# Side-chain changes in a minibinder directed at a pyrophosphokinase

The target was 2-amino-4-hydroxy-6-hydroxymethyldihydropteridine pyrophosphokinase from Alphaproteobacteria, or possibly one domain of it, and the binder was an 81-residue miniprotein.

Target sequence: MILIAAGSNLPFCGLDSQDIVLRAFNAIGRMSHLKRVSSLYNTPAWPDPADPPFVNAVAEIETDMGPQALLAALHAVEAGFGRRRSEKNAPRTLDLDLLAYHDMAREGADGGPALPHPRLADRAFVLIPLAEIAPDWRHPVTGERAGALAARLTDRGAAADVVKIS

Starting design: MKIKELYKLLKELADEKVPVIDGDEEPEEALNLIVFSSNKSEFEEVDVEDISPEELKELLKEFSKDKNGKVYVIISPKEER

Co-folded model of the target and the binder:
């Protein structure tokens, strides 16, 4: 199972964050097969909630690209929406993260992706949309299911601000 | 290069899978191209104004060296000044 997360909290050339995320998935669907796409979710910006809120979503894809080529393709889509990687905590036009590539477990040495994404299990704005489309997906390192990870965050009150848009 | 020339060239040289991220009804002349392939770990971004048709052909040729890979082009508006 290959999983991708999208996030946006900055407009780009007249497109709002919902449009940006949907168009990013459309671009991904032209270079791969989109199997499942979650609903869009709003989350507050962090650390400053006065910044624009994020739109987040997760997709499952199918592709013949290896993980390094796929990461480069995701970065190309980000660049197509004016992504600025050098700024921390700045509003973001588009972030695309490779969450998982089958059962691969690796560190991100030599420019390849860290897999699974090292912050996946800590992020409600990833786990809630992921559990929507793939509740039975298992973390390749811990063996925990996406549904169980999402439920744990919800039980701790850490997912209250992740609100489905529709 | 002008946008009409760009689209004509892309139809002649590359696969039809060219995602366009411009929502305007009348496309602006200020565009970026982002070129990548299904089997390379890097992509290239170029300003359409700064590249000739010959240079674009060479860039696409470089990315298409592996016949089993596909070459993709994203056409993106530039940020407003």
């Amino acid at each position: 199972m290959i999983l991708i997360a999208a996030g946006s909290n900055l407009p780009f050339c007249g497109l709002d964050s919902q449009d940006i995320v949907l168009r990013a998935f459309n671009a991904i669907g032209r270079m791969s097969h989109l199997k499942r796409v979650s609903s869009l979710y709003n989350t507050p910006a962090w650390p400053d909630p006065a910044d624009p809120p994020f739109v987040n979503a997760v997709a499952e894809i199918e592709t013949d690209m290896g993980p390094q080529a796929l990461l480069a393709a995701l970065h190309a889509v980000e660049a197509g929406f004016g992504r600025r990687r050098s700024e921390k905590n700045a509003p973001r036009t588009l972030d695309l993260d490779l969450l998982a590539y089958h059962d691969m477990a690796r560190e991100g040495a030599d420019g390849g992706p860290a897999l699974p994404h090292p912050r996946l299990a800590d992020r409600a704005f990833v786990l809630i949309p992921l559990a929507e489309i793939a509740p039975d997906w298992r973390h390749p390192v811990t063996g925990e299911r996406a549904g169980a990870l999402a439920a744990r965050l919800t039980d701790r009150g850490a997912a209250a601000d992740v609100v489905k848009i529709s | 290069m002008k946008i009409k020339e760009l689209y004509k060239l892309l139809k002649e040289l590359a696969d039809e899978k060219v995602p366009v991220i411009d929502g305007d009804e009348e496309p602006e002349e200020a565009l970026n191209l982002i070129v990548f392939s299904s089997n390379k770990s890097e992509f290239e971004e170029v300003d359409v104004e700064d590249i000739s048709p010959e240079e674009l052909k060479e860039l696409l040729k470089e990315f298409s060296k592996d016949k089993n890979g596909k070459v993709y082009v994203i056409i993106s508006p530039k940020e407003e000044r």

The site lay mainly on helices of the target, where the small residues Ala73, Ala76, Ala79 and Gly80 formed a nonpolar surface with Met31, Val77 and Phe81. The target also presented the positively charged Arg23 and Arg30, and a loop bearing Phe12 and Cys13. The starting binder met this site with strand and loop residues, including Ile21, Ile34, Phe36, Phe43 and Ile74. All structures and outcomes described here were computed, and none was measured in the laboratory.

## 1. V18R/K40Y

The mutant V18R/K40Y ranked worse than the starting design. Binder Val18 had only grazed target Arg30, and Arg18 made no lasting contact, perhaps because like charges repel. Tyr40 remained as marginal to target Ala69 and Ala72 as the lysine had been.

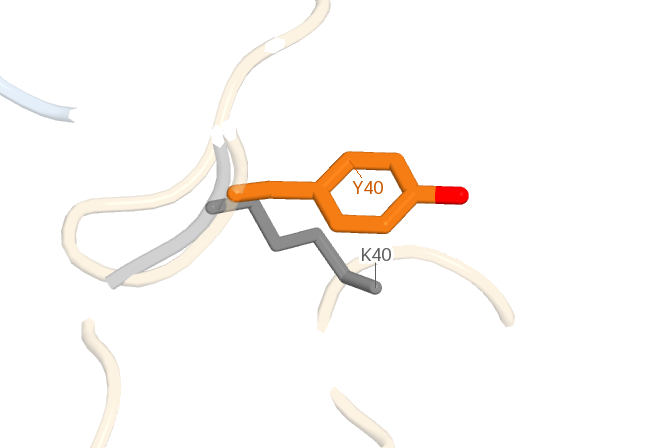
K40Y, with the old side chain in gray and the new in orange; target residues, blue in other close-ups, are too distant to appear. Throughout, dashed lines are the polar contacts of just the one model drawn; the text counts only contacts that most of the models share.

## 2. F36Q/F43S

F36Q/F43S was predicted to bind far more weakly than the start. Binder Phe36 had rested on target Met31, Ala73 and Ala76, and Phe43 on target His75, Ala76 and Ala79. With polar groups replacing both rings, the binder could not be placed reliably, probably because too little hydrophobic surface remained.

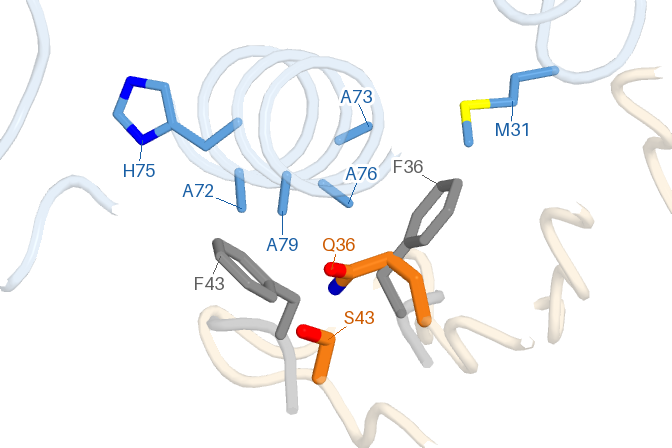
F36Q/F43S beside target Met31, Ala73, His75, Ala76 and Ala79.

## 3. F36I/F43L

With F36I/F43L, the design ranked far worse than the start. Both replacements were hydrophobic, yet the binding mode was again uncertain. Shape or reach therefore appeared to matter at one or both positions.

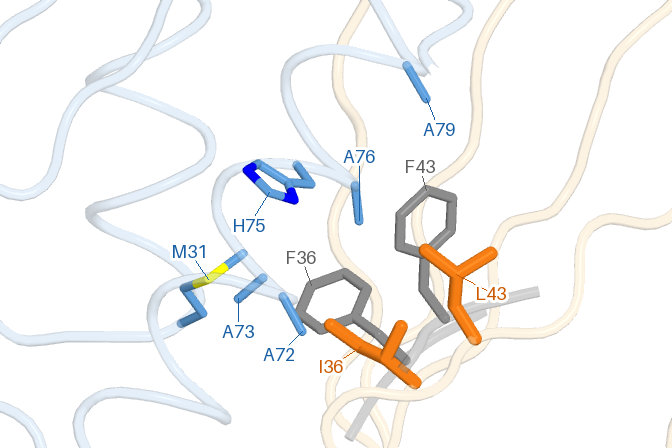
F36I/F43L beside target Met31, Ala73, His75, Ala76 and Ala79.

## 4. G23I/S41L

G23I/S41L ranked better and became the best design so far. Binder Gly23 had scarcely reached target Arg23, whereas Ile23 hydrogen-bonded to it through its backbone and lay against target Gly80 and Phe81. Binder Ile21, previously on that pair, now sat against target Ala27 and Arg30. Leu41 kept the serine's contact with target Gln68. The added nonpolar packing at position 23 was a plausible source of the gain, although neither change was tested alone.

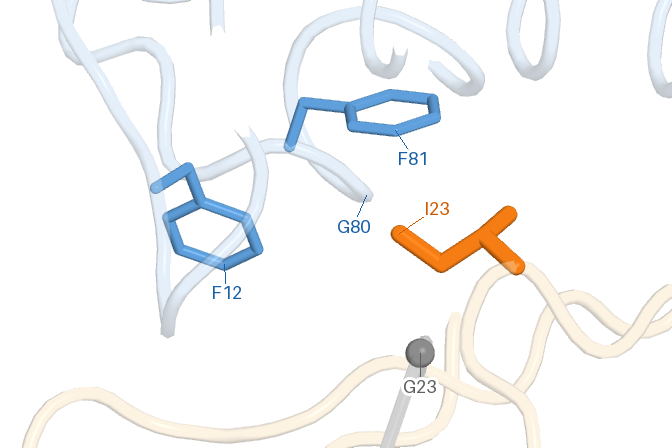
G23I near target Phe12, Gly80 and Phe81, with the old binder laid onto the new pose.

## 5. I34M/F43Q

Adding I34M/F43Q gave a mutant that ranked far worse than the best design so far. Met34 retained target Ala76 but lost Ala79. Gln43 formed a hydrogen bond to the backbone of target Ala72, apparently a poor exchange for the ring's packing across His75, Ala76 and Ala79.

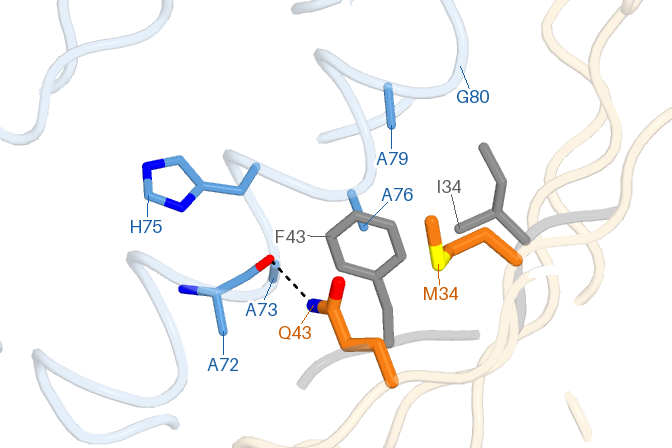
I34M/F43Q with target Ala72, His75, Ala76 and Ala79.

## 6. F43K/E79W

For F43K/E79W, the prediction was weaker binding. Of the ring's target partners, Lys43 kept only Ala76. Trp79 lay against target Phe12 and Pro91, where the glutamate had merely brushed Phe12 and Cys13, but any benefit there seemed insufficient to offset the loss on the helix.

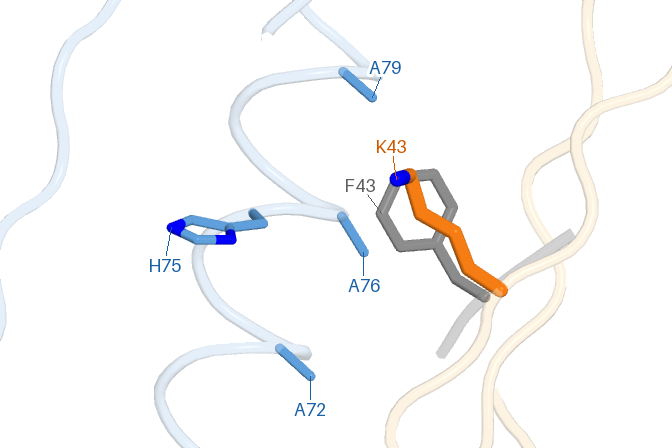
F43K with target Ala72, His75, Ala76 and Ala79.

## 7. I21E/I23A

The I21E/I23A mutant ranked far worse. Glu21 gave up packing on target Ala27 and Arg30 for a salt bridge with Arg23, and Ala23 held none of the isoleucine's contacts. Binder Glu45 also lost its salt bridge with target Arg84. New contacts from binder Tyr72 to target Met65 and from binder Ser76 to the target Gly80 backbone did not compensate, suggesting that one or both isoleucines helped seat the binder.

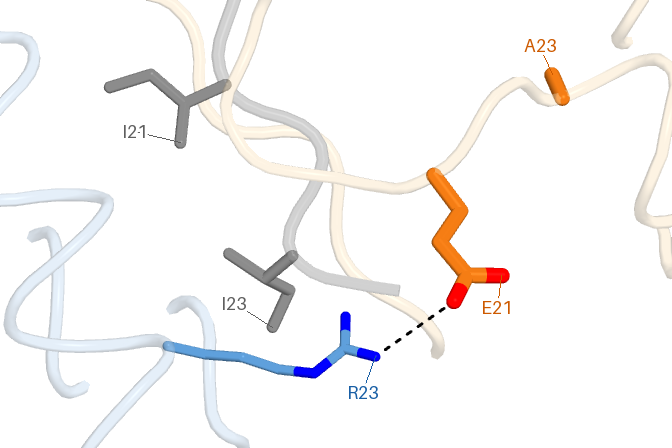
I21E/I23A near target Arg23, with the old binder laid onto the new pose.

## 8. V20I/F43L

V20I/F43L was predicted to bind more weakly. Ile20 lost the backbone hydrogen bond that Val20 had made to target Arg30, while Leu43 reached target His75 and Ala76 but not Ala79. Both changes were chemically conservative, yet each removed an interaction, and either could have been responsible.

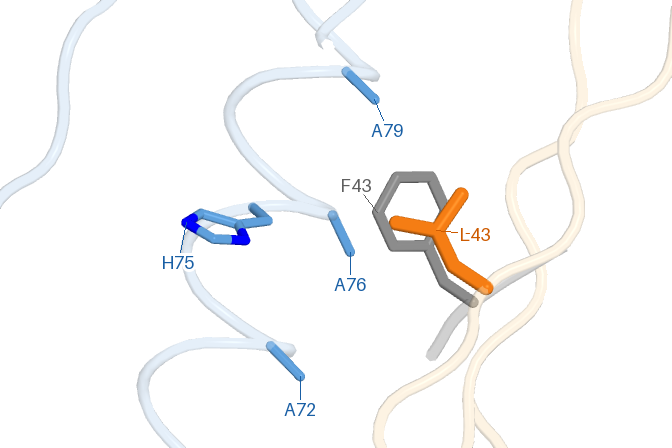
F43L with target Ala72, His75, Ala76 and Ala79.

## 9. P19E/F36M

P19E/F36M was predicted to bind more tightly, and it joined G23I/S41L in the best design so far. Binder Pro19 had no stable contact in the parent, whereas Glu19 lay along target Arg30 and formed a salt bridge with it. Met36 preserved the ring's contacts with target Met31, Ala73 and Ala76.

Elsewhere, binder Ile21 and Ile74 both gained target Met31, and binder Leu41 gained target Ala69. Charge pairing, a closer fit around the flexible methionine, or both may have produced the improvement.

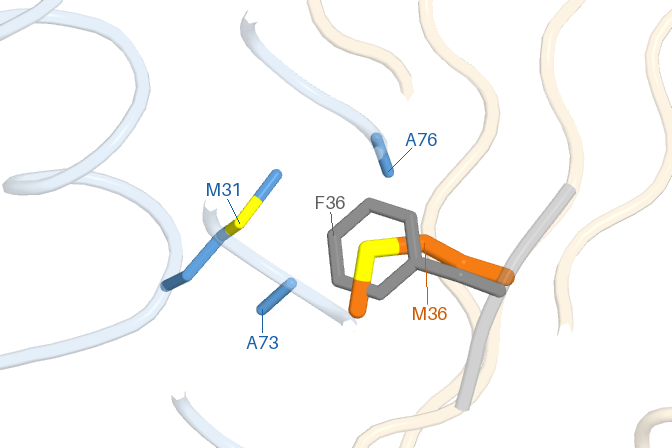
F36M with target Met31, Ala73 and Ala76.

## 10. F63K/E80K

F63K/E80K left the ranking essentially unchanged and was not retained. Neither the helical position 63 nor the loop position 80 of the binder engaged the target consistently, before or after the change, which fitted the neutral result.

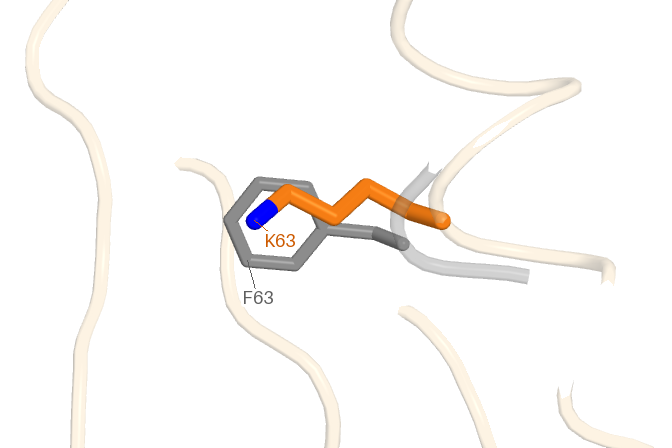
F63K, with no target residue near enough to be drawn.

## 11. I34V/K40S

The mutant I34V/K40S ranked about level with the best design so far, which was kept. The shorter Val34 still covered target Ala76 and Ala79, and Ser40, like the lysine, only skimmed target Ala69 and Ala72. A new hydrogen bond from binder Ser76 to the target Gly80 backbone brought no evident advantage.

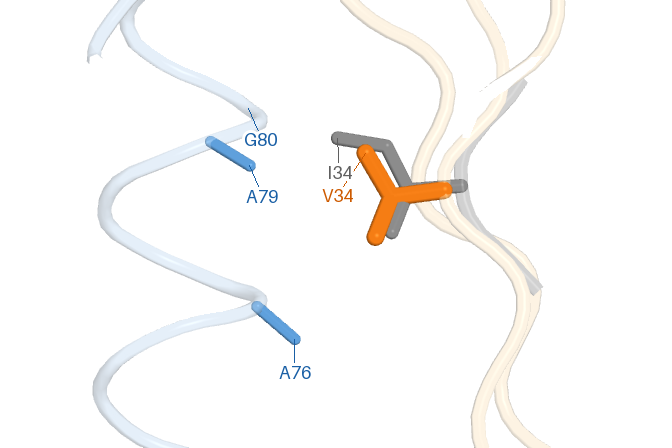
I34V with target Ala76, Ala79 and Gly80.

## 12. D24W/F43V

Introducing D24W/F43V made the design rank worse. Trp24 reached target Phe12, Cys13 and Leu15, at the cost of the aspartate's salt bridge with target Arg23. Val43 kept target Ala76 but lost His75 and Ala79. Binder Leu41 also lost target Ala69, while binder Tyr72 gained a hydrogen bond to the target Met31 backbone. As in mutant 6, a tryptophan on the target's loop accompanied poorer coverage of its helix, and the balance was unfavorable.

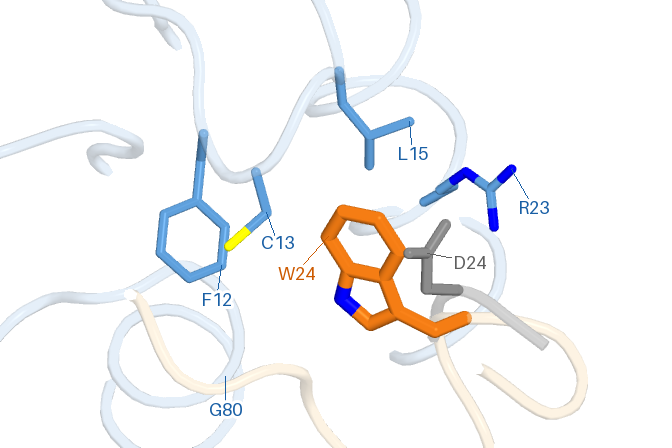
D24W with target Phe12, Cys13, Leu15 and Arg23.

## 13. D15N/S37N

D15N/S37N ranked far worse, and no dependable model of its complex emerged. Neither binder Asp15 nor Ser37 had been in regular contact with the target, so the contacts did not explain the result. One possibility was that asparagine disturbed the binder's own structure, such as the strand carrying Met36.

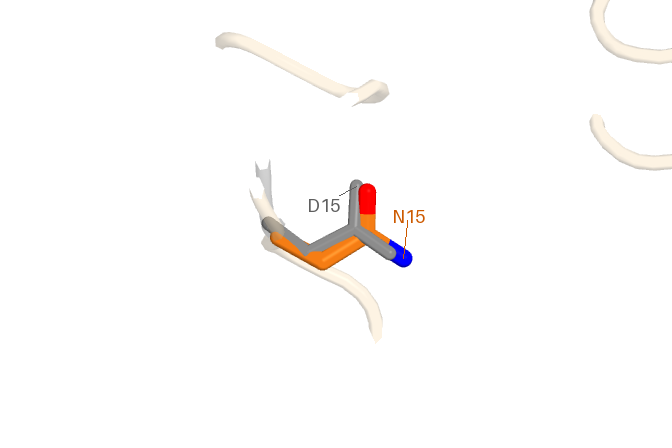
D15N laid onto the earlier design's pose, with no target residue near enough to be drawn.

## 14. E19Q/F43K

E19Q/F43K was expected to bind more weakly than the best design so far. Gln19, similar in size to glutamate but uncharged, lost both the salt bridge and the packing with target Arg30. Lys43 again touched only target Ala76. Binder Met36 and Leu41 also lost target Met31 and Ala69, respectively, suggesting a wider loosening of the interface.

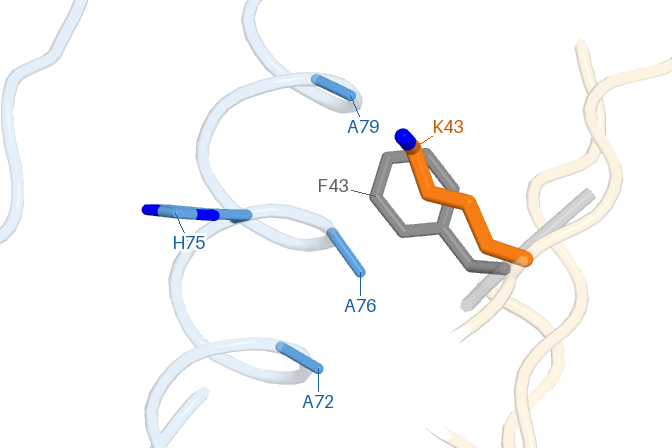
F43K with target Ala72, His75, Ala76 and Ala79.

## 15. E19R/I23V

With E19R/I23V, predicted binding was far weaker, and the binder's position became uncertain. Arg19 put a positive charge where glutamate had paired with target Arg30, making repulsion a likely cause. Shortening binder Ile23, which had covered target Gly80 and Phe81, may also have contributed.

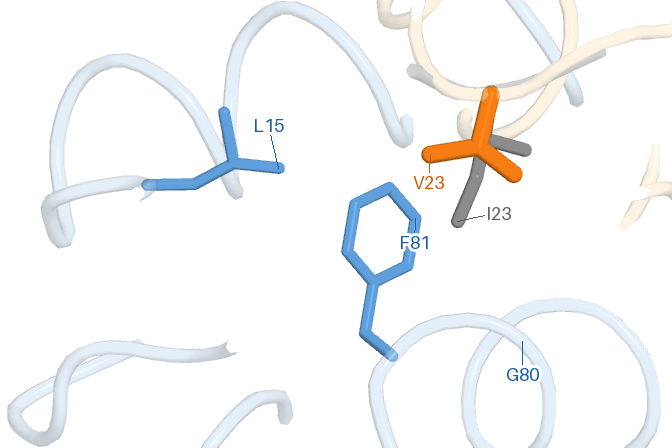
I23V laid onto the earlier design's pose, near target Leu15, Gly80 and Phe81.

## 16. S38M/Y72W

The S38M/Y72W mutant ranked far worse. Binder Ser38 had touched target Met65, and binder Tyr72 had rested on target Met31. Both replacements were larger and may have crowded the interface, although without a trustworthy model of the complex this remained conjecture.

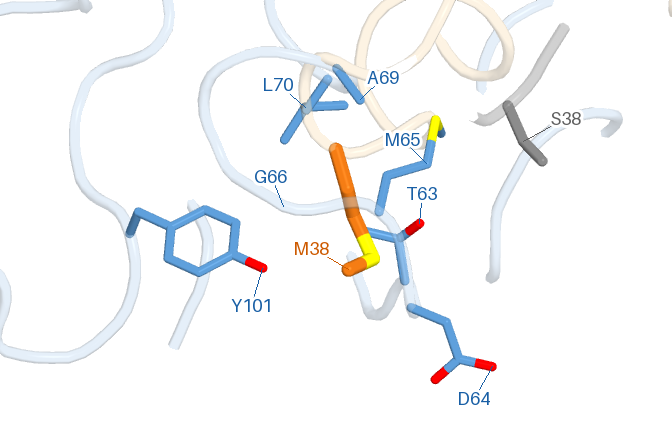
S38M laid onto the earlier design's pose, near target Asp64, Met65, Gly66 and Ala69.

## 17. I34V/Y72F

I34V/Y72F made little difference to the ranking and was not carried forward. Val34 again held target Ala76 and Ala79, and the bond from binder Ser76 to the target Gly80 backbone reappeared. Phe72 met target Met31 as the tyrosine had, implying that the hydroxyl was dispensable.

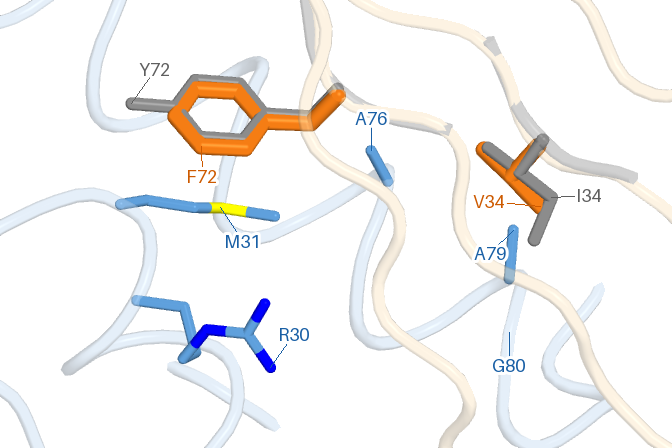
I34V/Y72F with target Met31, Ala76, Ala79 and Gly80.

## 18. I21V/I74Q

I21V/I74Q was predicted to bind far more weakly, with no well-defined binding mode. Binder Ile21 had spanned target Ala27, Arg30 and Met31, and binder Ile74 had spanned target Met31, Ala76 and Val77. A polar amide among those nonpolar groups was probably costly, though the shorter reach of Val21 could have shared the blame.

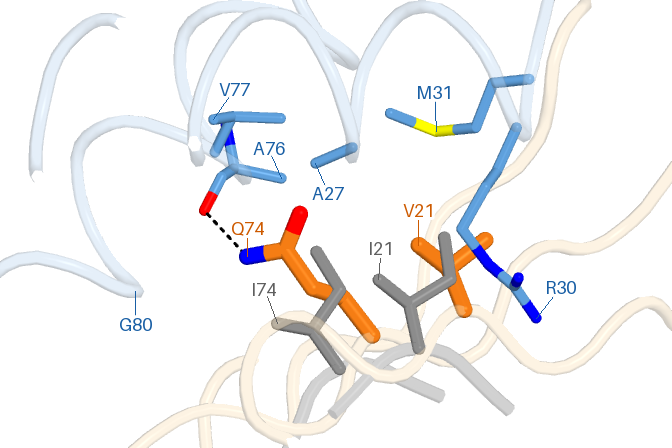
I21V/I74Q with target Ala27, Arg30, Met31, Ala76 and Val77.

## The final design and the preferences of the site

The best design overall was mutant 9, which carried P19E/G23I/F36M/S41L relative to the start. It ranked far better than the starting design, and its interface was predicted with confidence.

Final design: MKIKELYKLLKELADEKVEVIDIDEEPEEALNLIVMSSNKLEFEEVDVEDISPEELKELLKEFSKDKNGKVYVIISPKEER

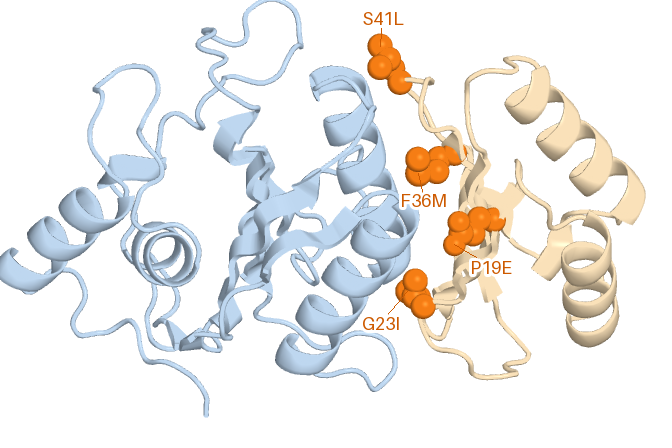
The final complex, with the target in pale blue, the binder in pale orange and the side chains that differ from the start as orange spheres.

The predictions favored a hydrophobic face over the target's alanine-rich helix and Met31, supplied by binder Ile34, Met36, Phe43, Tyr72 and Ile74. Small target side chains probably leave room for a broad ring: every mutant that replaced binder Phe43 ranked lower, although each also carried a second change. Binder position 34 accepted isoleucine or valine, position 36 methionine or phenylalanine, and position 72 tyrosine or phenylalanine.

Around that face, the predictions favored isoleucine at binder positions 21 and 23, the latter against target Gly80 and Phe81, and leucine at 41, beside target Gln68 and Ala69. Acidic side chains suited the target's arginines, with binder Glu19, Asp24 and Glu45 pairing with Arg30, Arg23 and Arg84, respectively.

Because the changes came in pairs, the preferences of single positions remained inferences. Within that limit, the predictions argued against polar residues at binder positions 36, 43 and 74, shorter side chains at 21 and 23, a positive charge facing target Arg30, and added bulk at binder positions 38 and 72 together. They also disfavored giving up coverage of the target's helix in exchange for new contacts on its loops.